# Designing a minibinder against ribosome-binding factor A

A tyrosine projects from a helix of Cyclonatronum ribosome-binding factor A, the target here, and the second and third helices of a 91-residue minibinder close around it. All structures and binding outcomes described here come from computation, and none has been measured.

Target sequence: MSIRTERVASVIKQDLSKILLGYQHNNIITITNVKMTPDLSIARVFVSVIDSSGAEESVYQMLSEKKSAIRAELSSLMRHQLRKMPDIEFFRDETAEYASKMENLFRKVKDIPQAPPEDENS

Starting binder: GFERLAAALRVLFGRIEAAIAAAEGAPPSPDDWKREELSDSLRTMMEYSRQLIELHKRIRDPEIRQDIENLAGQLYETMRRYLRELRRLLQ

That tyrosine is the target's Tyr98. Beyond it runs a hydrophobic stripe of Met102, Leu105, Phe106 and Val109, while at the other end of the site lie Glu94 and strands bearing Arg44, Phe46 and Phe91. Each variant is built from and compared with the parent sequence, meaning the best design so far.

## Along the target helix

Binder Leu52 rests against target Met102. What happens on changing leucine 52 to lysine?

Prediction: The substitution is expected to reduce affinity and is dropped. Lys52 touches target Met102 and Leu105, but binder Leu55 loses target Val109, and binder Ser41 loses its hydrogen bond to target Thr95. Placing a charge on the hydrophobic stripe is probably costly.

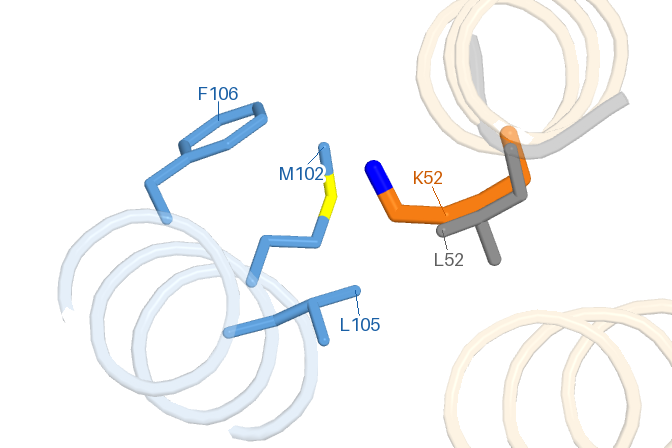
Leucine 52 to lysine, with the old side chain gray, the new one orange, and target Met102, Leu105 and Phe106 blue. The close-ups each come from a single predicted structure, whose polar contacts are dashed; the description keeps to bonds found in a majority of the models.

Binder Tyr48 covers target Tyr98, Ala99 and Met102, while Asp61, in a binder loop, grazes target Ile112. What comes of changing tyrosine 48 to phenylalanine and aspartate 61 to histidine?

Prediction: The pair is expected to enhance affinity, and this variant becomes the parent sequence. Phe48 keeps the same neighbors, and His61 settles against target Ile112. Shedding a hydroxyl or a charge may suit these nonpolar surroundings, though neither substitution can be credited alone.

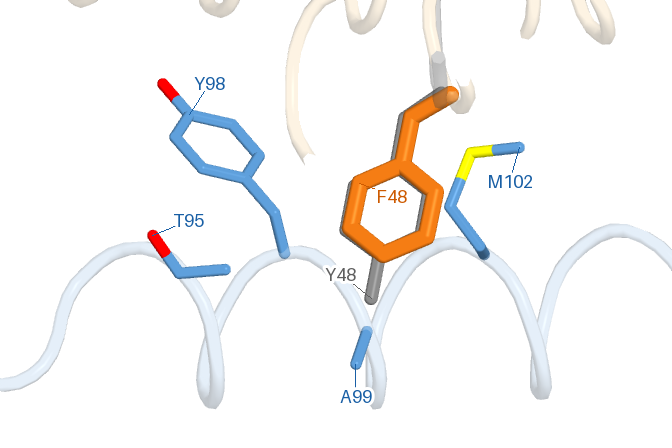
Tyrosine 48 to phenylalanine, beside target Thr95, Tyr98, Ala99 and Met102.

Binder Gln74 lies against target Tyr98 and hydrogen bonds to target Lys101; binder Tyr82 hydrogen bonds to target Glu94. How do glutamine 74 to leucine and tyrosine 82 to tryptophan fare?

Prediction: Affinity is expected to stay about the same, so the parent sequence stands. Leu74 gives up the bond to target Lys101 but keeps its contacts with Tyr98, and Trp82 still bonds to target Glu94. The lost bond may contribute little.

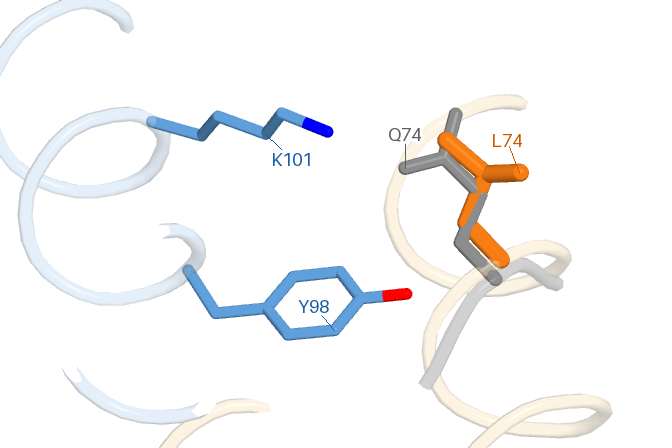
Glutamine 74 to leucine, with target Tyr98 and Lys101.

Binder Met45 touches target Tyr98, and binder Leu52 touches target Met102. What follows from methionine 45 to serine with leucine 52 to tyrosine?

Prediction: This variant is expected to reduce affinity greatly and is discarded. Ser45 hydrogen bonds to target Thr95 and Tyr52 to the backbone of target Tyr98, but binder Leu71 loses target Tyr98 and Met102. The new polar bonds apparently cannot repay the lost hydrophobic packing.

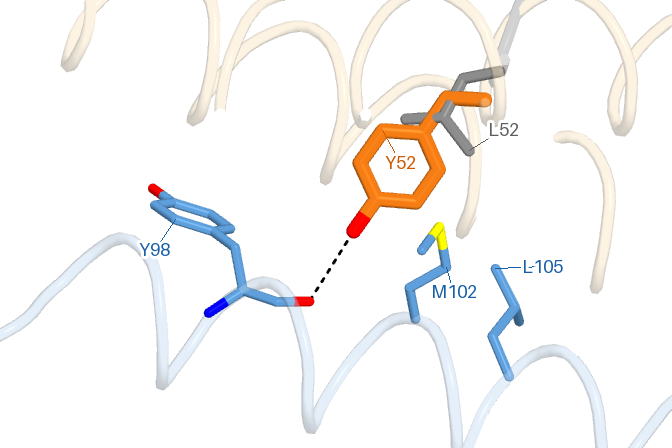
Leucine 52 to tyrosine, near target Tyr98, Met102 and Leu105.

Binder Phe48 and Gln74 both meet target Tyr98. What is the effect of phenylalanine 48 to alanine and glutamine 74 to methionine?

Prediction: Reduced affinity is expected, and neither is kept. Ala48 reaches only target Met102, while Met74 touches target Tyr98 without the glutamine's hydrogen bonds. The combined losses may loosen the hold on the target helix.

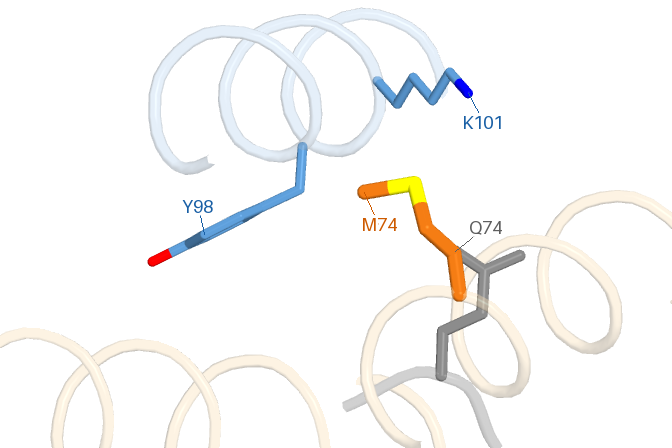
Glutamine 74 to methionine, with target Tyr98 and Lys101.

Binder Leu71 nestles among target Tyr98, Lys101 and Met102, and binder Tyr82 bonds to target Glu94. What about leucine 71 to tryptophan plus tyrosine 82 to tryptophan?

Prediction: Together they are expected to reduce affinity, and the parent sequence stays. Trp71 touches target Lys101 and Leu105, leaving Tyr98 and Met102, and hydrogen bonds from binder positions 74 and 82 disappear. Since Trp82 is tolerated in an earlier pairing, bulk at position 71 is the likelier cause.

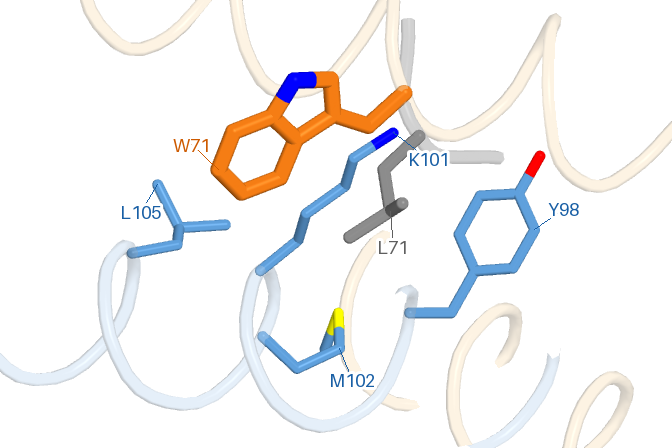
Leucine 71 to tryptophan, among target Tyr98, Lys101, Met102 and Leu105.

Binder Ile59 contacts target Val109, and binder Leu75 contacts target Tyr98. How does the design respond to isoleucine 59 to leucine and leucine 75 to proline?

Prediction: They are expected to reduce affinity sharply and are dropped. No reliable bound arrangement emerges, so new contacts cannot be read. Proline lacks a backbone amide hydrogen and plausibly disrupts the binder's third helix.

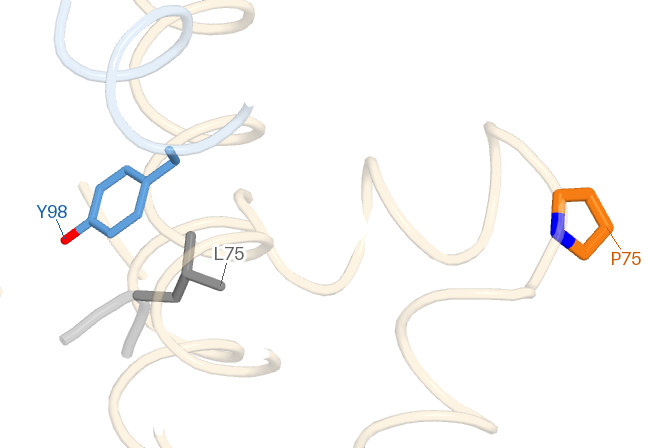
Leucine 75 to proline, overlaid on the parent's pose beside target Tyr98.

## The strands and the neighboring helix turns

Binder Glu37 forms a salt bridge with target Lys35. What does glutamate 37 to tryptophan do?

Prediction: It is expected to enhance affinity, and it joins Phe48 and His61 in the parent sequence. Trp37 lies against target Phe46 and Phe91. Covering these aromatic rings seems to outweigh losing both the salt bridge and binder Ser41's hydrogen bond to target Thr95.

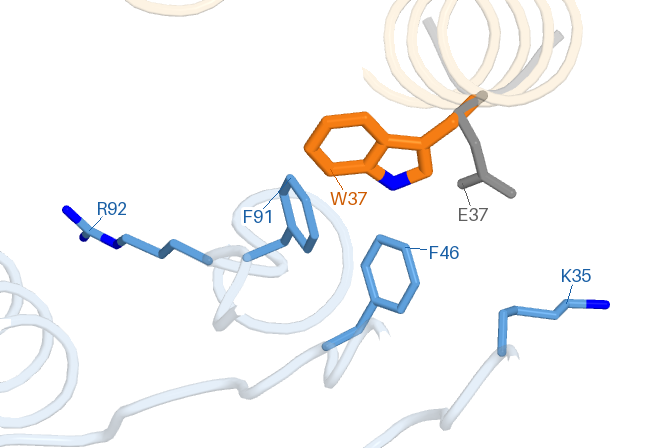
Glutamate 37 to tryptophan, with target Lys35, Phe46, Phe91 and Arg92.

Binder Phe48 covers target Tyr98, Ala99 and Met102, and binder Tyr82 leans on and bonds to target Glu94. What results from phenylalanine 48 to tyrosine and tyrosine 82 to glycine?

Prediction: Greatly reduced affinity is expected, with no dependable placement of the binder, and the variant is set aside. Tyr48 is compatible with the starting interface, so suspicion falls on glycine, which removes a side chain and tends to destabilize helices.

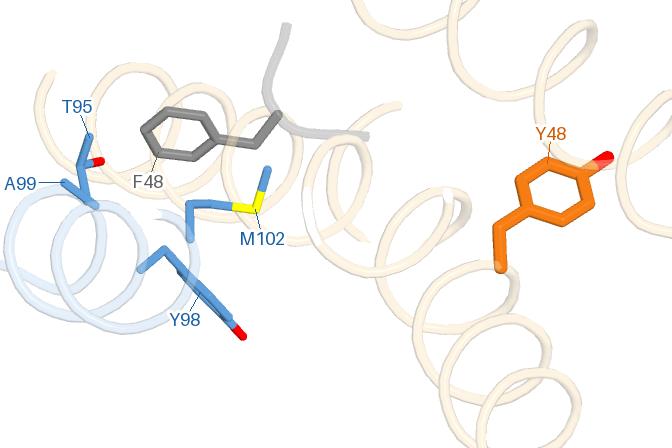
Phenylalanine 48 to tyrosine, overlaid on the parent's pose near target Tyr98, Ala99 and Met102.

Binder Trp33 lies against target Arg44 and Phe91, and binder Ile59 against target Val109. Where do tryptophan 33 to lysine and isoleucine 59 to valine lead?

Prediction: The pair is expected to reduce affinity severely and is not kept. The modelled complex is uncertain. Lysine would replace a broad ring with a positive charge beside target Arg44, a plausible penalty, although the shorter valine may contribute.

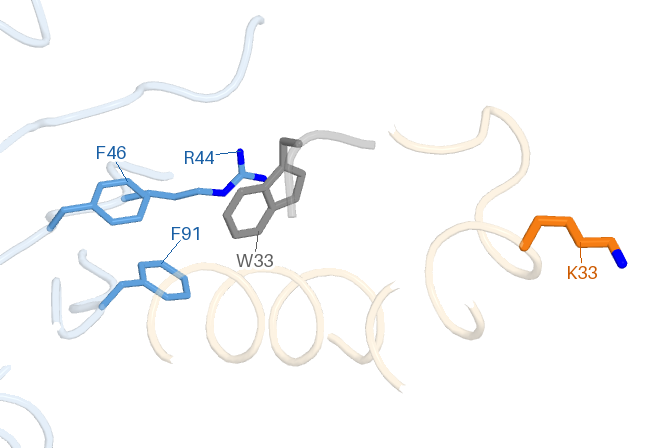
Tryptophan 33 to lysine, overlaid on the parent's pose with target Arg44, Phe46 and Phe91.

Binder Thr78 touches and hydrogen bonds to target Tyr98. How does threonine 78 to tyrosine compare?

Prediction: Little change in affinity is expected, and threonine stays. Tyr78 contacts target Glu94 and Tyr98 and bonds to the backbone of target Thr95. The hydrogen bonds from binder positions 74 and 78 to target Tyr98 vanish, so gains and losses may cancel.

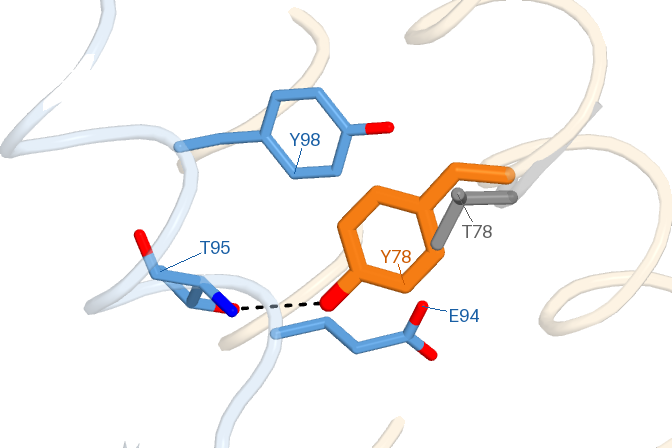
Threonine 78 to tyrosine, beside target Glu94, Thr95 and Tyr98.

Binder Trp33 meets target Arg44 and Phe91, while binder Asp67 forms a salt bridge with target Lys108. What happens with tryptophan 33 to histidine and aspartate 67 to glutamate?

Prediction: These are expected to reduce affinity greatly and are discarded, leaving no trustworthy complex to inspect. Glutamate preserves the charge, so the smaller, more polar ring at position 33 seems the likelier problem.

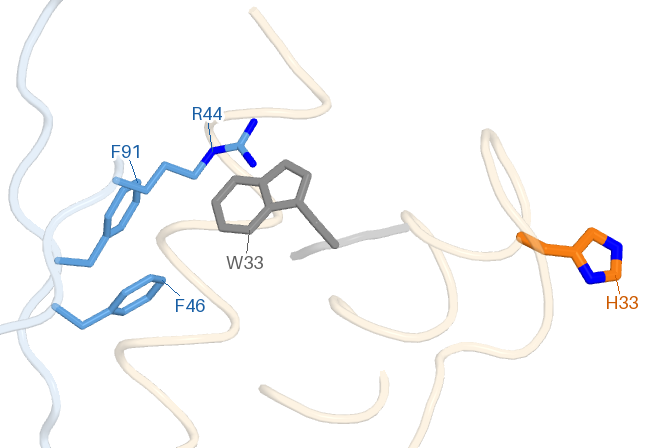
Tryptophan 33 to histidine, overlaid on the parent's pose with target Arg44, Phe46 and Phe91.

## Around target Tyr98 and Met102

Binder Phe48 and Leu71 each touch target Tyr98 and Met102. What comes of phenylalanine 48 to isoleucine and leucine 71 to lysine?

Prediction: The variant is expected to reduce affinity steeply and is dropped. The binder cannot be placed reliably. Burying a charge at position 71 could be responsible, though the branched isoleucine may also fit poorly.

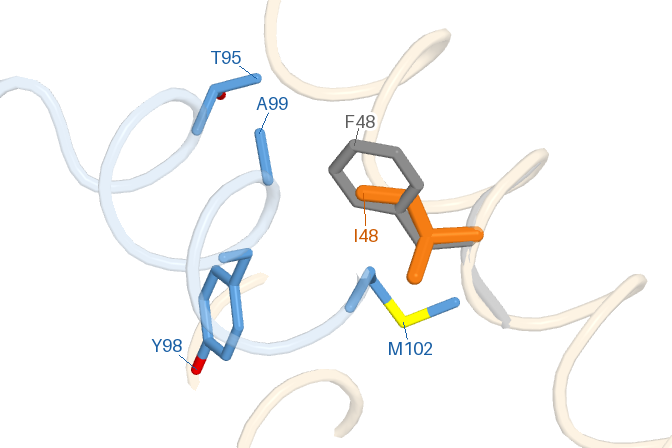
Phenylalanine 48 to isoleucine, overlaid on the parent's pose near target Tyr98, Ala99 and Met102.

Binder Phe48 spans target Tyr98, Ala99 and Met102, and binder Ile64 touches target Lys108 and Ile112. What about phenylalanine 48 to asparagine with isoleucine 64 to proline?

Prediction: Affinity is expected to hold roughly steady, and the parent sequence remains. Asn48 touches only target Met102, Pro64 meets target Val109 and Ile112, and binder Glu63 gains a salt bridge with target Lys108. Proline is probably tolerated because it sits near the start of its helix, and the new contacts may offset the missing ring.

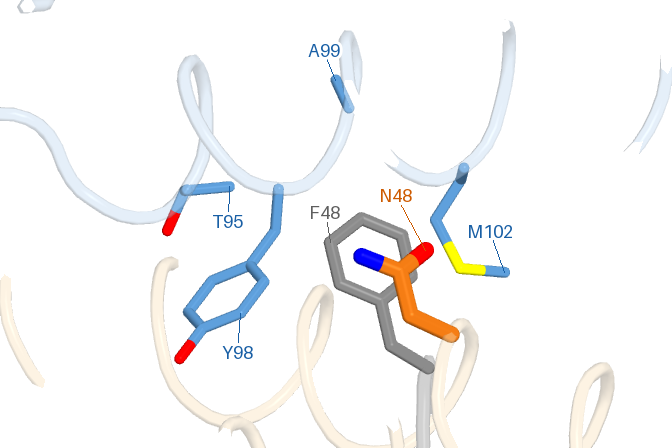
Phenylalanine 48 to asparagine, beside target Thr95, Tyr98, Ala99 and Met102.

Binder Leu75 rests on target Tyr98. What is the effect of leucine 75 to phenylalanine?

Prediction: Expected affinity is essentially unchanged, so leucine is retained. Phe75 reaches target Met102 as well as Tyr98, but binder Gln51 loses its contact with that methionine. The ring may simply redistribute the packing.

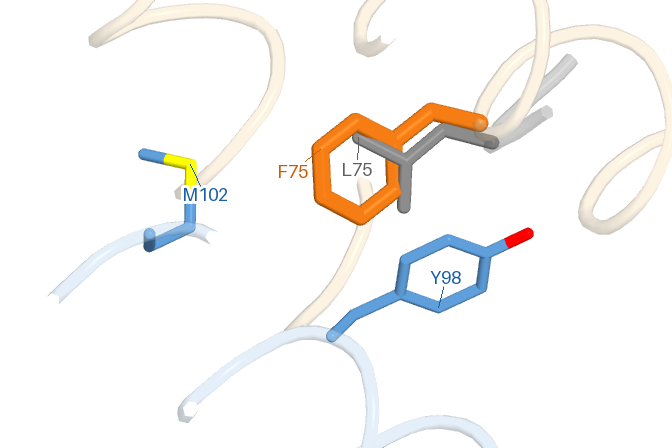
Leucine 75 to phenylalanine, with target Tyr98 and Met102.

## Around target Phe91 and Glu94

Binder Trp33 contacts target Arg44 and Phe91, and binder Arg81 forms a salt bridge with target Glu94. How do tryptophan 33 to phenylalanine and arginine 81 to tyrosine fare?

Prediction: They are expected to reduce affinity greatly, and neither is carried forward. With the bound geometry unresolved, the smaller ring, the removed charge or both could be responsible.

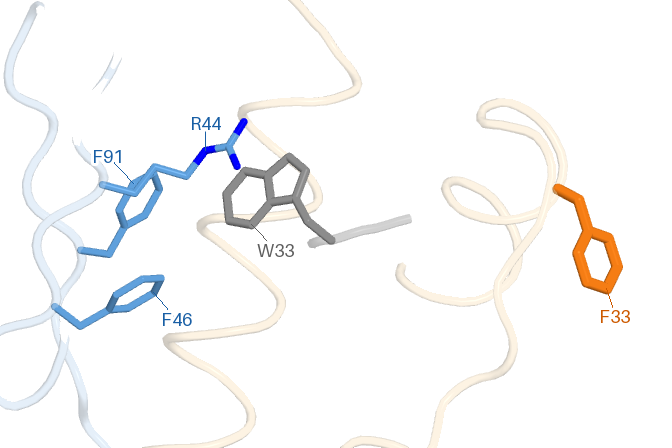
Tryptophan 33 to phenylalanine, overlaid on the parent's pose with target Arg44, Phe46 and Phe91.

Binder Arg81 and Tyr82 hold target Glu94 through a salt bridge and a hydrogen bond. What follows from arginine 81 to lysine and tyrosine 82 to leucine?

Prediction: Sharply reduced affinity is expected, without a convincing complex, and the parent sequence stands. Lysine keeps the charge with different geometry, and leucine's side chain cannot hydrogen bond, so the hold on target Glu94 probably suffers.

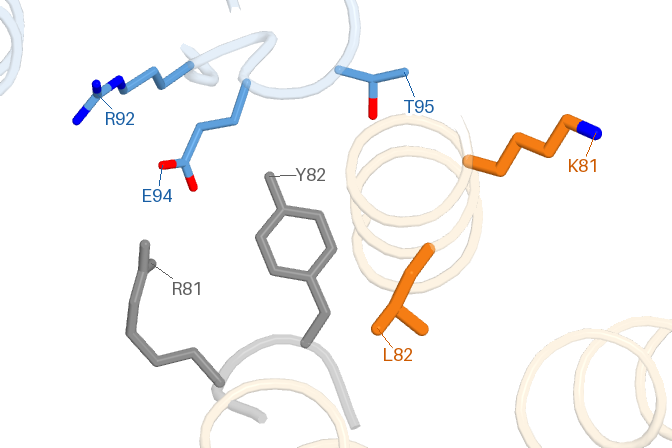
Arginine 81 to lysine and tyrosine 82 to leucine, overlaid on the parent's pose near target Arg92, Glu94 and Thr95.

Binder Ser41 now only brushes target Thr95. What does serine 41 to tryptophan do?

Prediction: It is expected to reduce affinity and is left out. Trp41 contacts target Phe46, Asp93 and Thr95, so the contacts alone do not explain the decline.

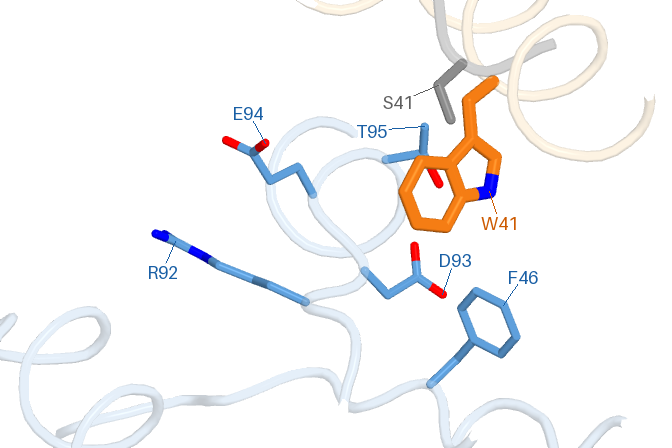
Serine 41 to tryptophan, near target Phe46, Asp93 and Thr95.

Binder Trp33 lies across target Arg44 and Phe91. What happens on changing tryptophan 33 to glutamine?

Prediction: This substitution alone is expected to reduce affinity greatly, and it is rejected. No reliable binding mode remains. The broad indole ring probably anchors the binder on the strands, which fits every variant that replaces it.

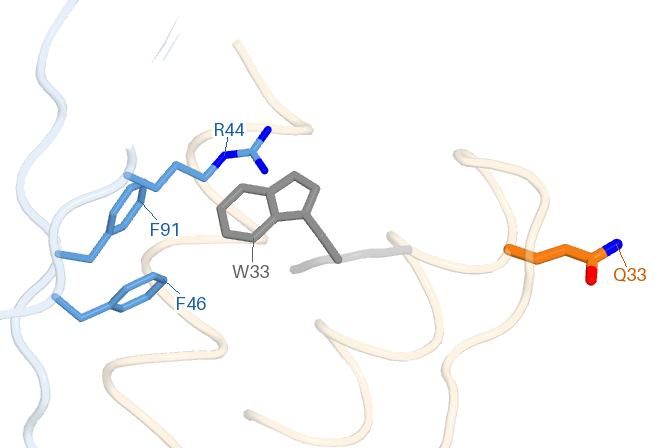
Tryptophan 33 to glutamine, overlaid on the parent's pose with target Arg44, Phe46 and Phe91.

## The whole interface

The best design overall carries glutamate 37 to tryptophan, tyrosine 48 to phenylalanine and aspartate 61 to histidine. Together these are expected to enhance affinity over the starting binder, and the interface is modelled with confidence.

Final binder: GFERLAAALRVLFGRIEAAIAAAEGAPPSPDDWKREWLSDSLRTMMEFSRQLIELHKRIRHPEIRQDIENLAGQLYETMRRYLRELRRLLQ

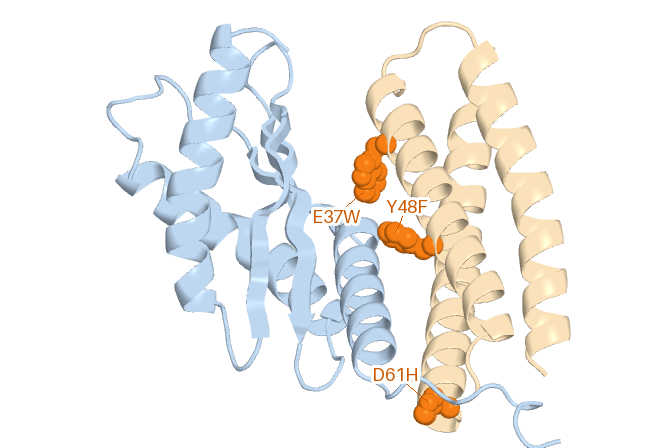
The final complex, with the target pale blue, the binder pale orange and side chains that differ from the start as orange spheres.

The predictions favor tryptophans at binder positions 33 and 37, covering the target's Arg44, Phe46 and Phe91. Along the target helix they favor nonpolar side chains, as in binder Met45, Leu52 and Leu71, with leucine or phenylalanine at 75. Binder Phe48 and His61 are favored as a pair, although a ring at 48 is dispensable in one combination. Target Glu94 appears well served by binder Arg81 alongside an aromatic hydrogen bond donor at 82.

The predictions disfavor replacing binder Trp33 or placing tryptophan at 41. They also disfavor lysine against the hydrophobic stripe and, judging from paired substitutions, tryptophan at 71 and proline or glycine well inside the third helix. Extra contacts alone do not ensure higher predicted affinity: the one gain traced to a single substitution sets an aromatic side chain against an aromatic patch of the target.